# Side-chain substitutions at the interface of a nanobody and a CPCC protein

An arginine projects from one helix of the target, a CPCC family cysteine-rich protein from Enterobacterales, offering both a positive charge and a long nonpolar stem. The surrounding site combines helices with a loop carrying the family's Cys-Pro-Cys-Cys motif. Every structure and binding outcome described here came from computation, not experiment.

Target sequence: MVIFFYIILKVILWVSNPKMVHQERCLNQLTRWTTGMINNLYPCPCCGKLVFESLGEHDICRNCNWEDDPFQYKNPDRKGGANRMSLNEAREAYQQDKAVI

Starting nanobody sequence: QVQLVESGGGLVQPGGSLRLSCAASGFTLSNAETGWYRQAPGKQRELVARFTTRGKTIYADSVKGRFTISGDNAKNTVYLQMNSLKPEDTAVYYCNAVLITDDEDFEDNFYWGQGTQVTVSS

Computed backbone of the complex, before any changes:
């Protein structure tokens, strides 16, 4: 079945990935991959729309223009990352129909 | 183990109201950003409302003024009050949480509930 092929392929890629050095974390990641394949998208930290195929990779949200910078995600009041605004500033600007930069 | 359990769905007439609940376990709501998403048959899952750590809320345009997201930290529960329901609101509603940790693998801190059905029909 196609679903079994995807699961087996994901397991193979998962075992080859250096991020899988922790056994408990690896099992949790596998569960998320198998349960998340139907949706396949993560929410933008700024606008909440499901637009990203992965998080923390500096992809730019097609809806609100926020760049997914892991530094600004972990530090939501900090400017000086990939975006001129902090994450919380960008969230407020988005809600007011102002530009996110 | 993190779990999100939705409840409160059901069949309701157009113009009616429902309140959805999402009971969280395995983490504290104050350490997470939470939200509600919905998926109608044959459509992609879409944003309904999100609740951020600073108490800010984000709503989809289609639900603004009708739906309200809220939280109760004492019960570790997130709610979605849905008023003035329309047939277009018919969907499975999912609770989502993103835990805020020092972990560099953001996707490991991302959880969905199993969903609760809401049907708006005469």
């Amino acid at each position: 079945m196609v679903i079994f092929f995807y699961i087996i392929l994901k397991v193979i890629l998962w075992v080859s990935n250096p991020k899988m050095v922790h056994q408990e974390r690896c099992l949790n990641q596998l569960t998320r991959w198998t349960t998340g394949m139907i949706n396949n998208l993560y929410p933008c930290p700024c606008c909440g729309k499901l637009v990203f195929e992965s998080l923390g990779e500096h992809d730019i949200c097609r809806n609100c223009n926020w760049e997914d910078d892991p530094f600004q995600y972990k530090n939501p009041d900090r400017k000086g990352g990939a975006n001129r605004m902090s994450l919380n500033e960008a969230r407020e600007a988005y809600q007011q129909d102002k530009a996110v930069i | 183990q993190v779990q999100l359990v939705e409840s409160g769905g059901g069949l309701v007439q157009p113009g009616g109201s429902l309140r959805l609940s999402c009971a969280a376990s395995g983490f504290t709501l104050s350490n997470a950003e939470t939200g509600w998403y919905r998926q109608a048959p044959g459509k992609q899952r879409e944003l309904v409302a999100r609740f951020t750590t600073r108490g800010k809320t984000i709503y989809a345009d289609s639900v603004k003024g009708r739906f309200t997201i809220s939280g109760d930290n004492a019960k570790n529960t997130v709610y979605l009050q849905m008023n003035s329901l329309k047939p277009e609101d018919t969907a499975v509603y999912y609770c989502n949480a993103v835990l805020i940790t020092d972990d560099e693998d953001f996707e490991d801190n991302f959880y969905w509930g199993q969903g609760t059905q809401v049907t708006v029909s005469s």

Residues are numbered sequentially along each chain, not by an antibody convention. In the starting model, the binder's CDR1 and CDR2 met target R91 and its surroundings, the framework lay against target G48 to L50, and CDR3 reached target Y42, L55, Y73 and K74. Each step made substitutions in the best binder so far, called the parent, and was compared with it.

## 1. K56R+E104H

In CDR2, K56 formed a salt bridge with target E92, while E104 in CDR3 grazed target K74. Predicted binding was reduced, and no reliable pose emerged. Arginine preserves the charge, so losing an acid near K74 may have mattered, but the substitutions were not separated.

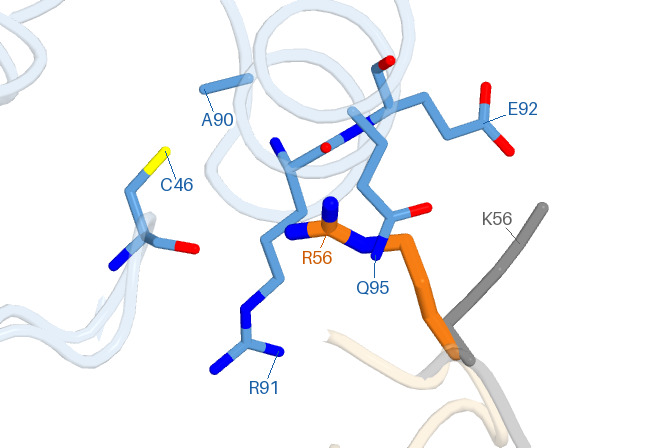
K56R near target R91 and E92, with the variant laid onto the parent's pose (old side chain gray, new one orange, target residues blue). These views use one predicted model apiece and draw its polar contacts as dashes; some don't hold up in repeat predictions, and the text doesn't count them.

## 2. T52F+T53S

T52 in CDR2 rested against target R91, and T53 had no consistent partner. The calculation favored this pair, which became the parent. F52 kept the R91 contact, S53 brushed target N88 and R91, and binder I58 gained packing on target Y94. An aromatic ring plausibly covers an arginine better than threonine does, although S53 may have contributed.

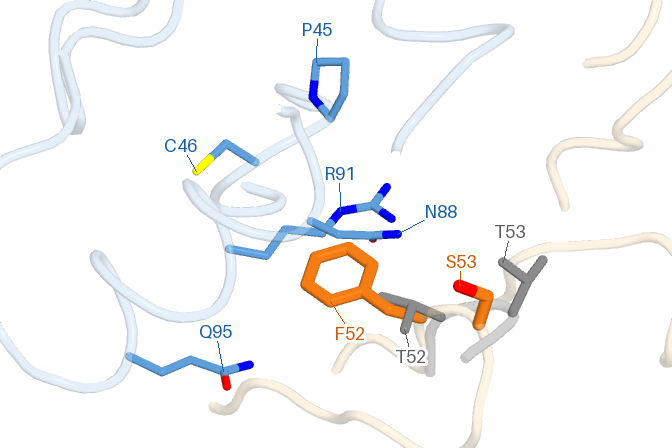
T52F+T53S beside target P45, C46, N88 and R91.

## 3. K56R+D108I

K56 still paired with target E92, whereas D108 in CDR3 made no lasting contact. The variant was a much poorer predicted binder and could not be placed with confidence. The contacts offer no explanation, though isoleucine might have disturbed the shape of the acidic loop.

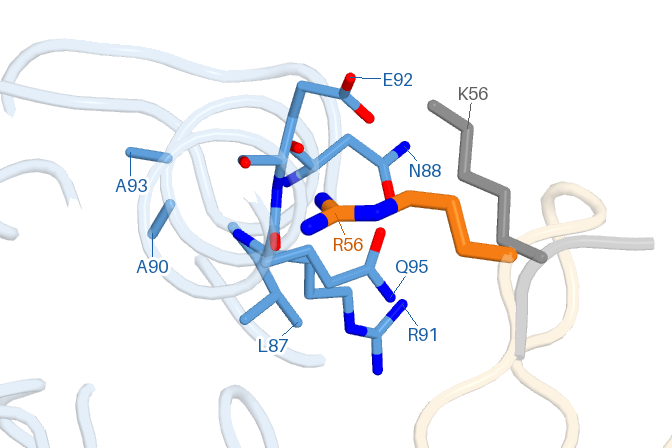
K56R near target N88, R91 and E92, with the variant laid onto the parent's pose.

## 4. F52T+E107D

F52 packed on target R91, and E107 in CDR3 lay against target Y42 and L55, hydrogen bonding to the L55 backbone. The pair was predicted to destabilize the complex. T52 still touched R91, but D107 kept only Y42, probably being too short for the hydrogen bond. Binder I100 gained target Y73, while binder L47 and I58 lost target K49 and Y94, respectively. Either substitution could have been responsible.

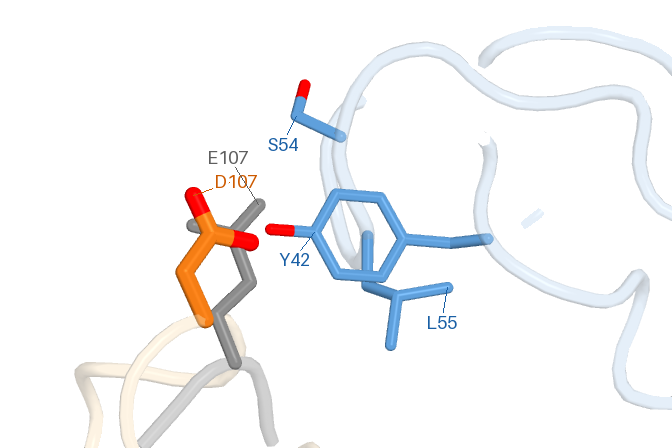
E107D beside target Y42, S54 and L55.

## 5. F52R+F106Q

Two rings were replaced: F52, on target R91, and F106 in CDR3, on target L55, Y73 and K74. Predicted binding fell sharply, leaving no dependable pose. Arginine would bring like charge to R91, and glutamine would offer less nonpolar surface to L55 and Y73, so both were plausible causes.

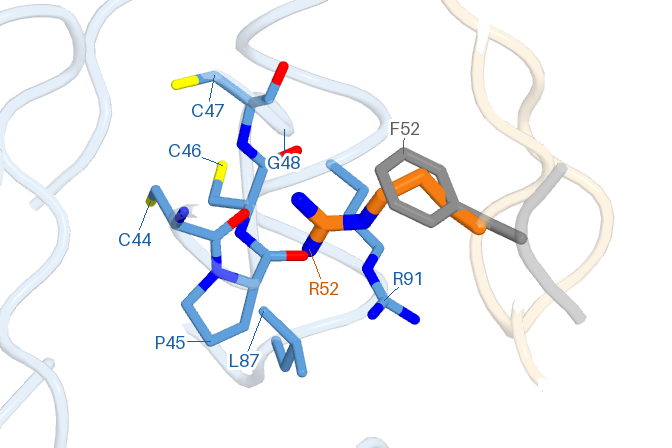
F52R near target C44 to C47 and R91, with the variant laid onto the parent's pose.

## 6. G55S+K56R

G55 in CDR2 had no regular contact, and K56 bridged to target E92. Predicted binding improved, and both substitutions were carried forward. R56 retained the bridge and added packing on target R91, while S55 found no partner. Binder E33 gained a hydrogen bond to target Y73, and binder R54 lost its salt bridge with target D77. Arginine was therefore acceptable here, suggesting that steps 1 and 3 suffered from the accompanying substitutions or the absence of S55.

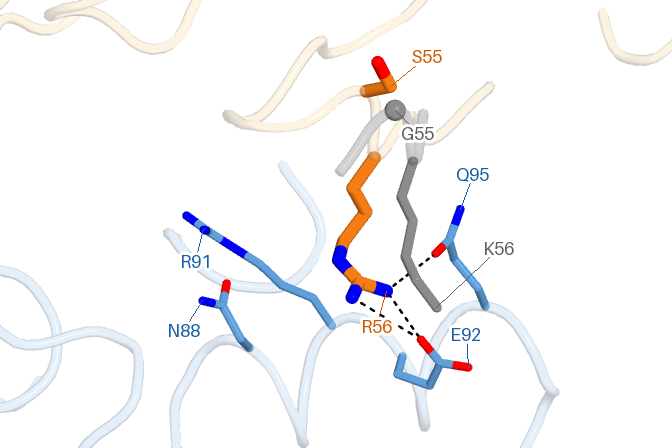
G55S+K56R near target N88, R91, E92 and Q95.

## 7. R56S+I58K

R56 engaged target R91 and E92, and I58, also in CDR2, packed on target C47, Y94 and Q95. The calculation strongly disfavored the variant and gave no trustworthy pose. Serine presumably could not replace the salt bridge, while lysine would put a charge against a largely nonpolar patch.

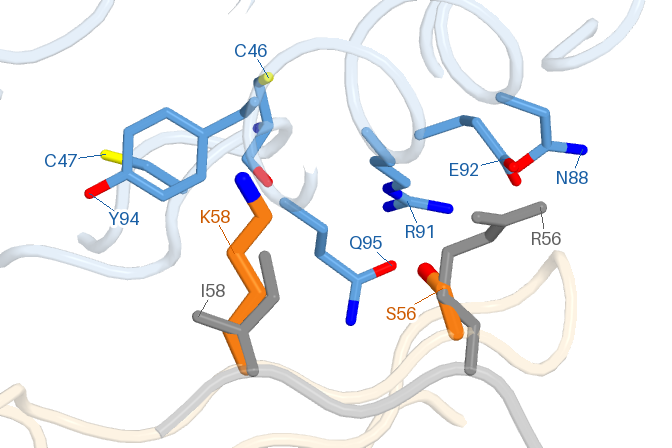
R56S+I58K near target C47, R91, E92 and Y94, with the variant laid onto the parent's pose.

## 8. D102R+F106L

D102 in CDR3 made a backbone hydrogen bond to target K74, and F106 contacted target L55, P70, Y73 and K74. This was a far poorer predicted binder, with an uncertain placement. Charge reversal beside K74 was a likely cause, although the smaller leucine could not be excluded.

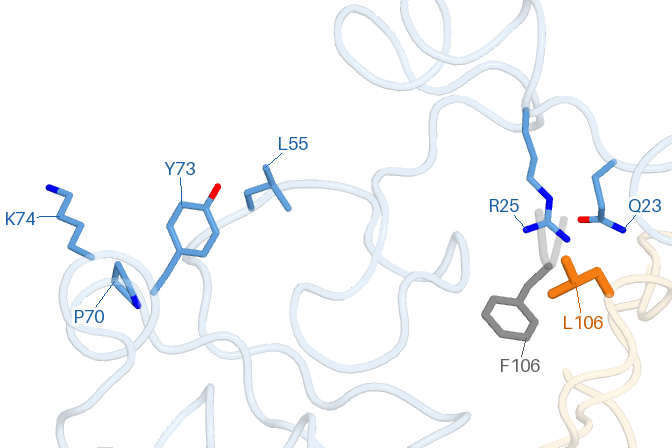
F106L near target L55, P70, Y73 and K74.

## 9. E33Y+D105E

E33 in CDR1 joined target Y73 by a hydrogen bond and target R91 by a salt bridge, while D105 in CDR3 only skimmed target R25. The pair was predicted to destabilize the complex severely, and no pose was secure. Suspicion fell on Y33, which removed a charge pair, more than on the conservative E105.

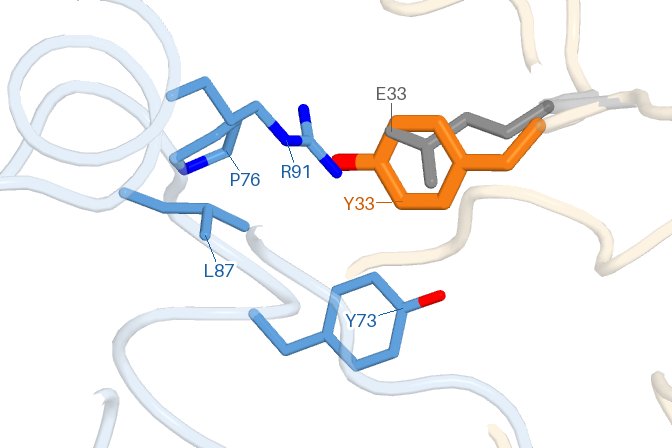
E33Y near target Y73 and R91, with the variant laid onto the parent's pose.

## 10. F52R+D102Y

F52 covered target R91, and the D102 backbone bonded to target K74. Predicted binding was greatly reduced, with no convincing arrangement of the chains. Both substitutions made the binder less negative opposite basic residues, which may explain the result, though neither was tested alone.

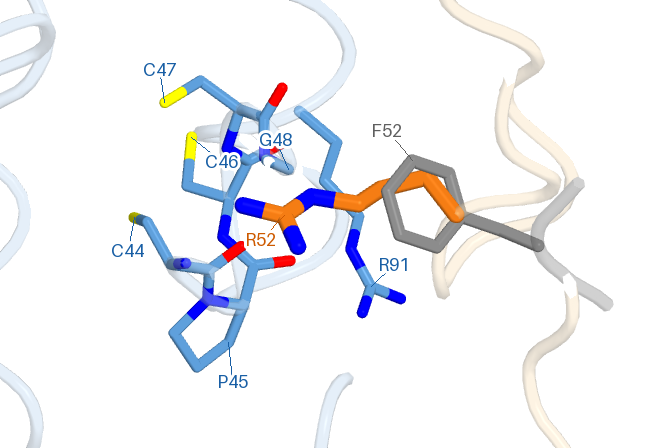
F52R near target C44 to G48 and R91, with the variant laid onto the parent's pose.

## 11. F106I+E107G

F106 packed on target L55, P70, Y73 and K74, while E107 touched target Y42 and S54 and bonded to the target L55 backbone. Predicted binding was essentially unchanged, and the parent was kept. I106 retained all but P70, G107 only grazed L55, and binder I100 picked up target K74. Apparently neither the ring nor the glutamate was indispensable, which pointed toward F52T in step 4 and D102R in step 8.

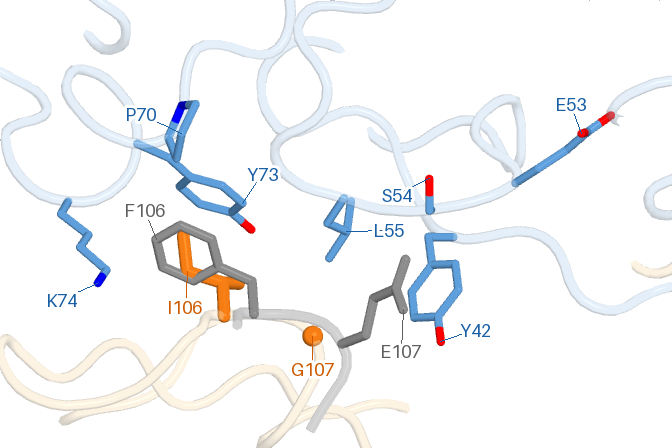
F106I+E107G beside target Y42, L55, Y73 and K74.

## 12. E33Y

E33, the partner of target Y73 and R91, was now replaced alone. The calculation heavily disfavored tyrosine, again without a reliable pose. This substitution was thus sufficient to account for step 9, probably because a bulky, neutral ring cannot balance the charge of R91.

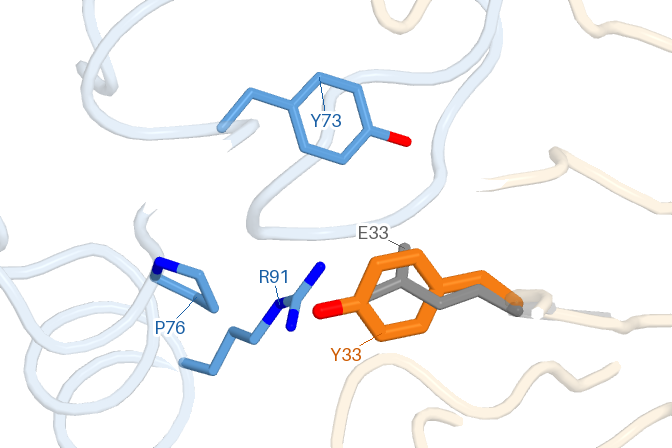
E33Y beside target Y73, P76 and R91, with the variant laid onto the parent's pose.

## 13. R54G+E104D

Neither R54 in CDR2 nor E104 in CDR3 had a stable contact in the parent. The variant was a better predicted binder and replaced it. D104 formed a salt bridge with target K74, binder R56 gained a hydrogen bond to target N88, and G54 made no contact. The shorter acid may have positioned its charge better, but glycine could also have helped by relaxing CDR2.

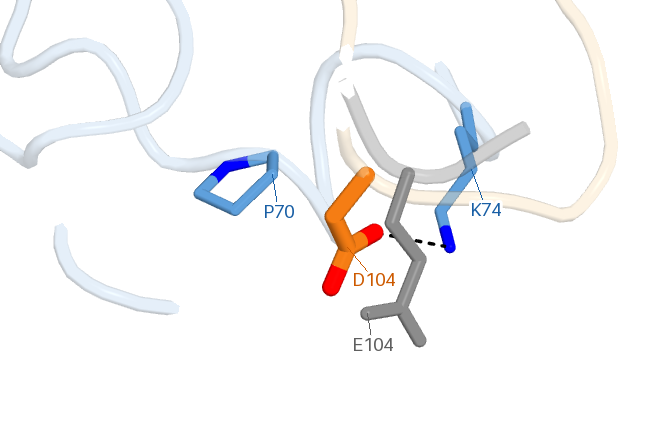
E104D beside target P70 and K74.

## 14. I58Y+T101E

I58 lay against target C47, Y94 and Q95, and T101 in CDR3 brushed target K74. Predicted binding declined. Y58 hydrogen bonded to Y94 and packed on Y94 and Q95, but lost C47, while binder E33 lost its bond to target Y73. E101 formed no salt bridge with K74. The larger ring may have fitted poorly, although its effect was not isolated.

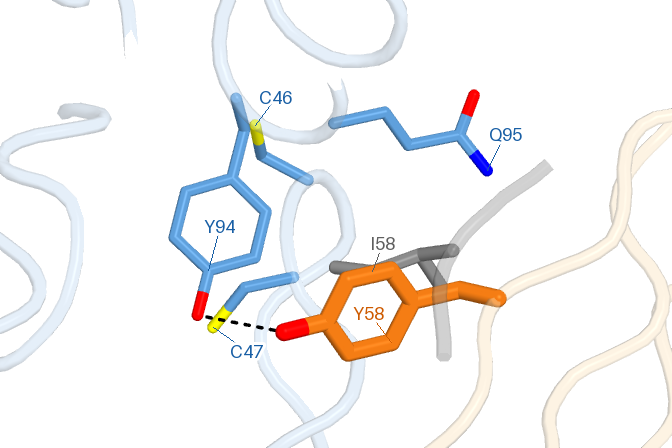
I58Y beside target C47, Y94 and Q95.

## 15. T101K+F110Y

T101 made only its glancing contact with target K74, while F110 in CDR3 packed on target Y42 and P43. The pair was disfavored by the calculation. Y110 preserved both contacts and K101 made no steady one, so the contacts explained little. Repulsion from K74 or an awkwardly placed hydroxyl was possible.

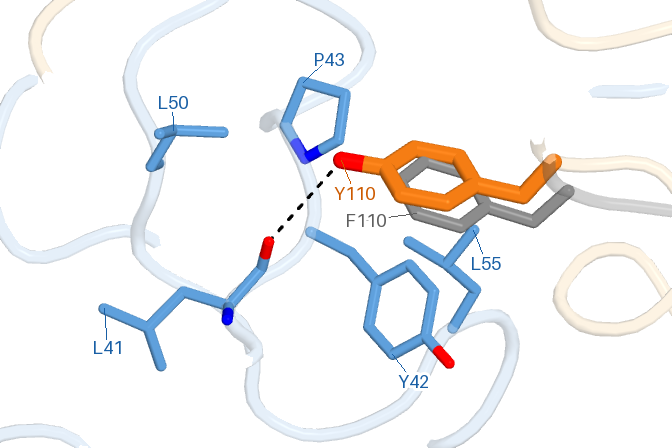
F110Y beside target Y42 and P43.

## 16. F52W+V98F

F52 rested on target R91, and V98 in CDR3 only just reached target Y73. Predicted binding stayed about level, so the parent remained. W52 packed on target C46, C47 and R91, and F98 on Y73. Binder Y37 and D103 gained contacts, but binder R56, I58 and I100 each lost one. The larger rings seemed to redistribute contacts without net benefit.

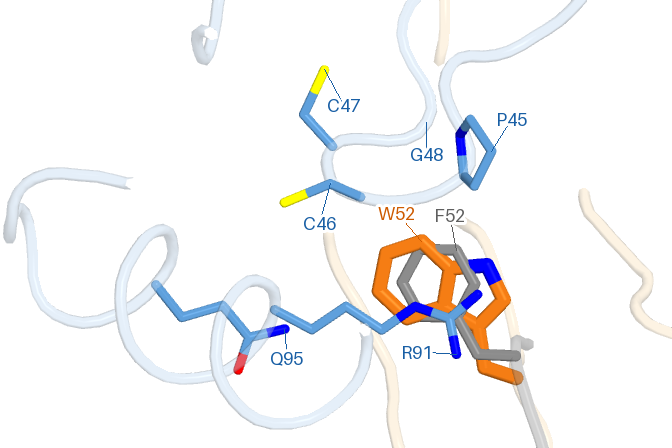
F52W beside target C46, C47 and R91.

## 17. T57L+I58T

T57 in CDR2 made a backbone hydrogen bond to target Q95, and I58 packed on target C47, Y94 and Q95. The calculation showed no clear preference, and the pair was not retained. L57 kept the bond, as a main-chain interaction allows. T58 only grazed its three partners, and binder E33, R56 and I100 each lost a contact. Why these losses cost so little was unclear.

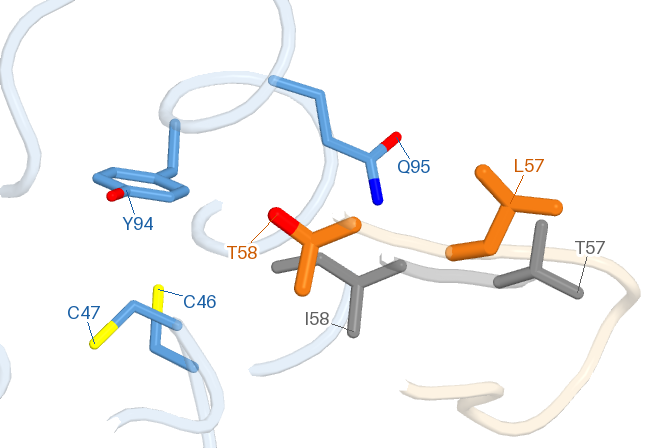
T57L+I58T beside target C47, Y94 and Q95.

## 18. V98L

V98 had only marginal contact with target Y73. Leucine was predicted to stabilize the complex and was carried forward. L98 packed on target L55, and binder D103 gained a backbone hydrogen bond to target K74, although binder I100 left Y73. The benefit belonged to this single substitution, probably because the longer side chain reached a nonpolar partner.

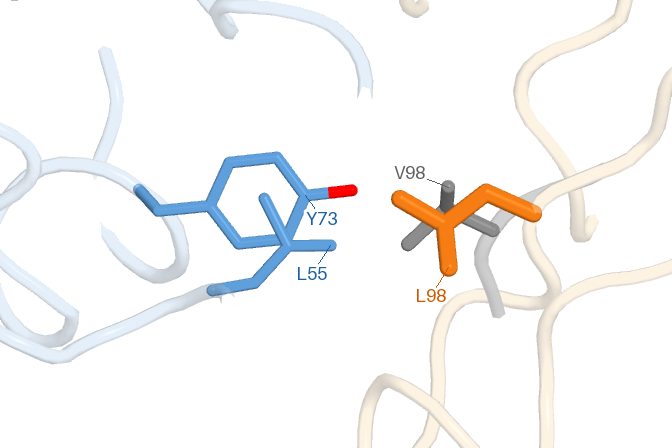
V98L beside target L55 and Y73.

## 19. F52T+E107D

In this parent, F52 packed on target P45, C46 and R91, while E107 touched target Y42 and S54 and bonded to the target L55 backbone. The variant was a poorer predicted binder. T52 kept only R91, and D107 only Y42. Binder L98 gained target Y73, but binder E33 lost its bond there, and binder I58 left target Y94 and Q95. Given step 11, loss of the ring was the likelier cause.

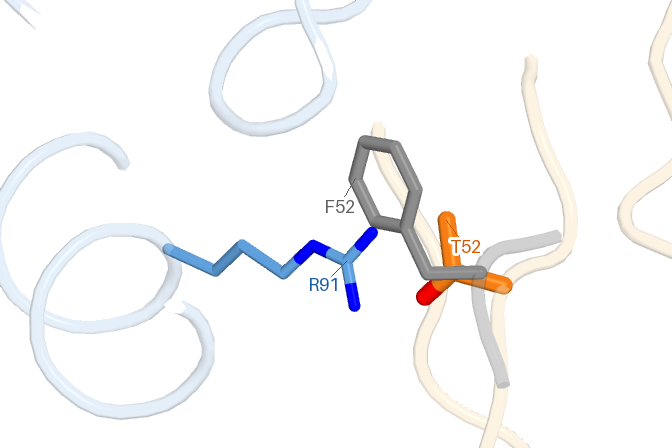
F52T beside target R91, with the parent laid onto the variant's pose.

## What the target wants from a binder

The best design came from step 18 and carried T52F+T53S+R54G+G55S+K56R+V98L+E104D. It was a far better predicted binder than the start, with a confidently modelled interface.

Final nanobody sequence: QVQLVESGGGLVQPGGSLRLSCAASGFTLSNAETGWYRQAPGKQRELVARFFSGSRTIYADSVKGRFTISGDNAKNTVYLQMNSLKPEDTAVYYCNALLITDDDDFEDNFYWGQGTQVTVSS

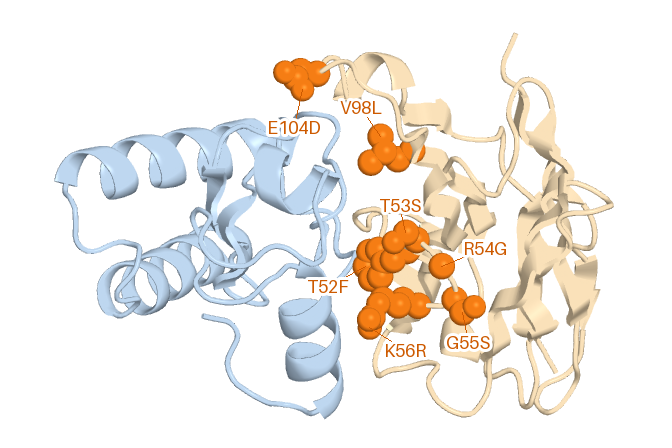
The final complex, with the target pale blue, the binder pale orange and side chains that differ from the start as orange spheres.

Around target R91, the predictions favor glutamate at binder position 33 and an aromatic ring at 52, which also covers target P45 and C46. Binder R56 suits the neighboring helix surface, bonding to target N88 in the final model, and binder I58 fits against target C47, Y94 and Q95. Binder position 57 contributes through its backbone.

Near target K74, the predictions favor the binder's run of aspartates from 102 to 104, which supplies two backbone hydrogen bonds and a salt bridge. Target L55 suits nonpolar side chains, with leucine at binder position 98 and phenylalanine or possibly isoleucine at 106. Binder F110 covers target Y42 and P43, while E107 appears replaceable. The framework residues Y37, R45, L47 and W112 meet target G48 to L50, but were never varied.

The clearest substitution to avoid is E33Y. On the less certain evidence of paired substitutions, the predictions also disfavor added positive charge near target R91 or K74, threonine at binder position 52, serine at 56, and lysine or tyrosine at 58.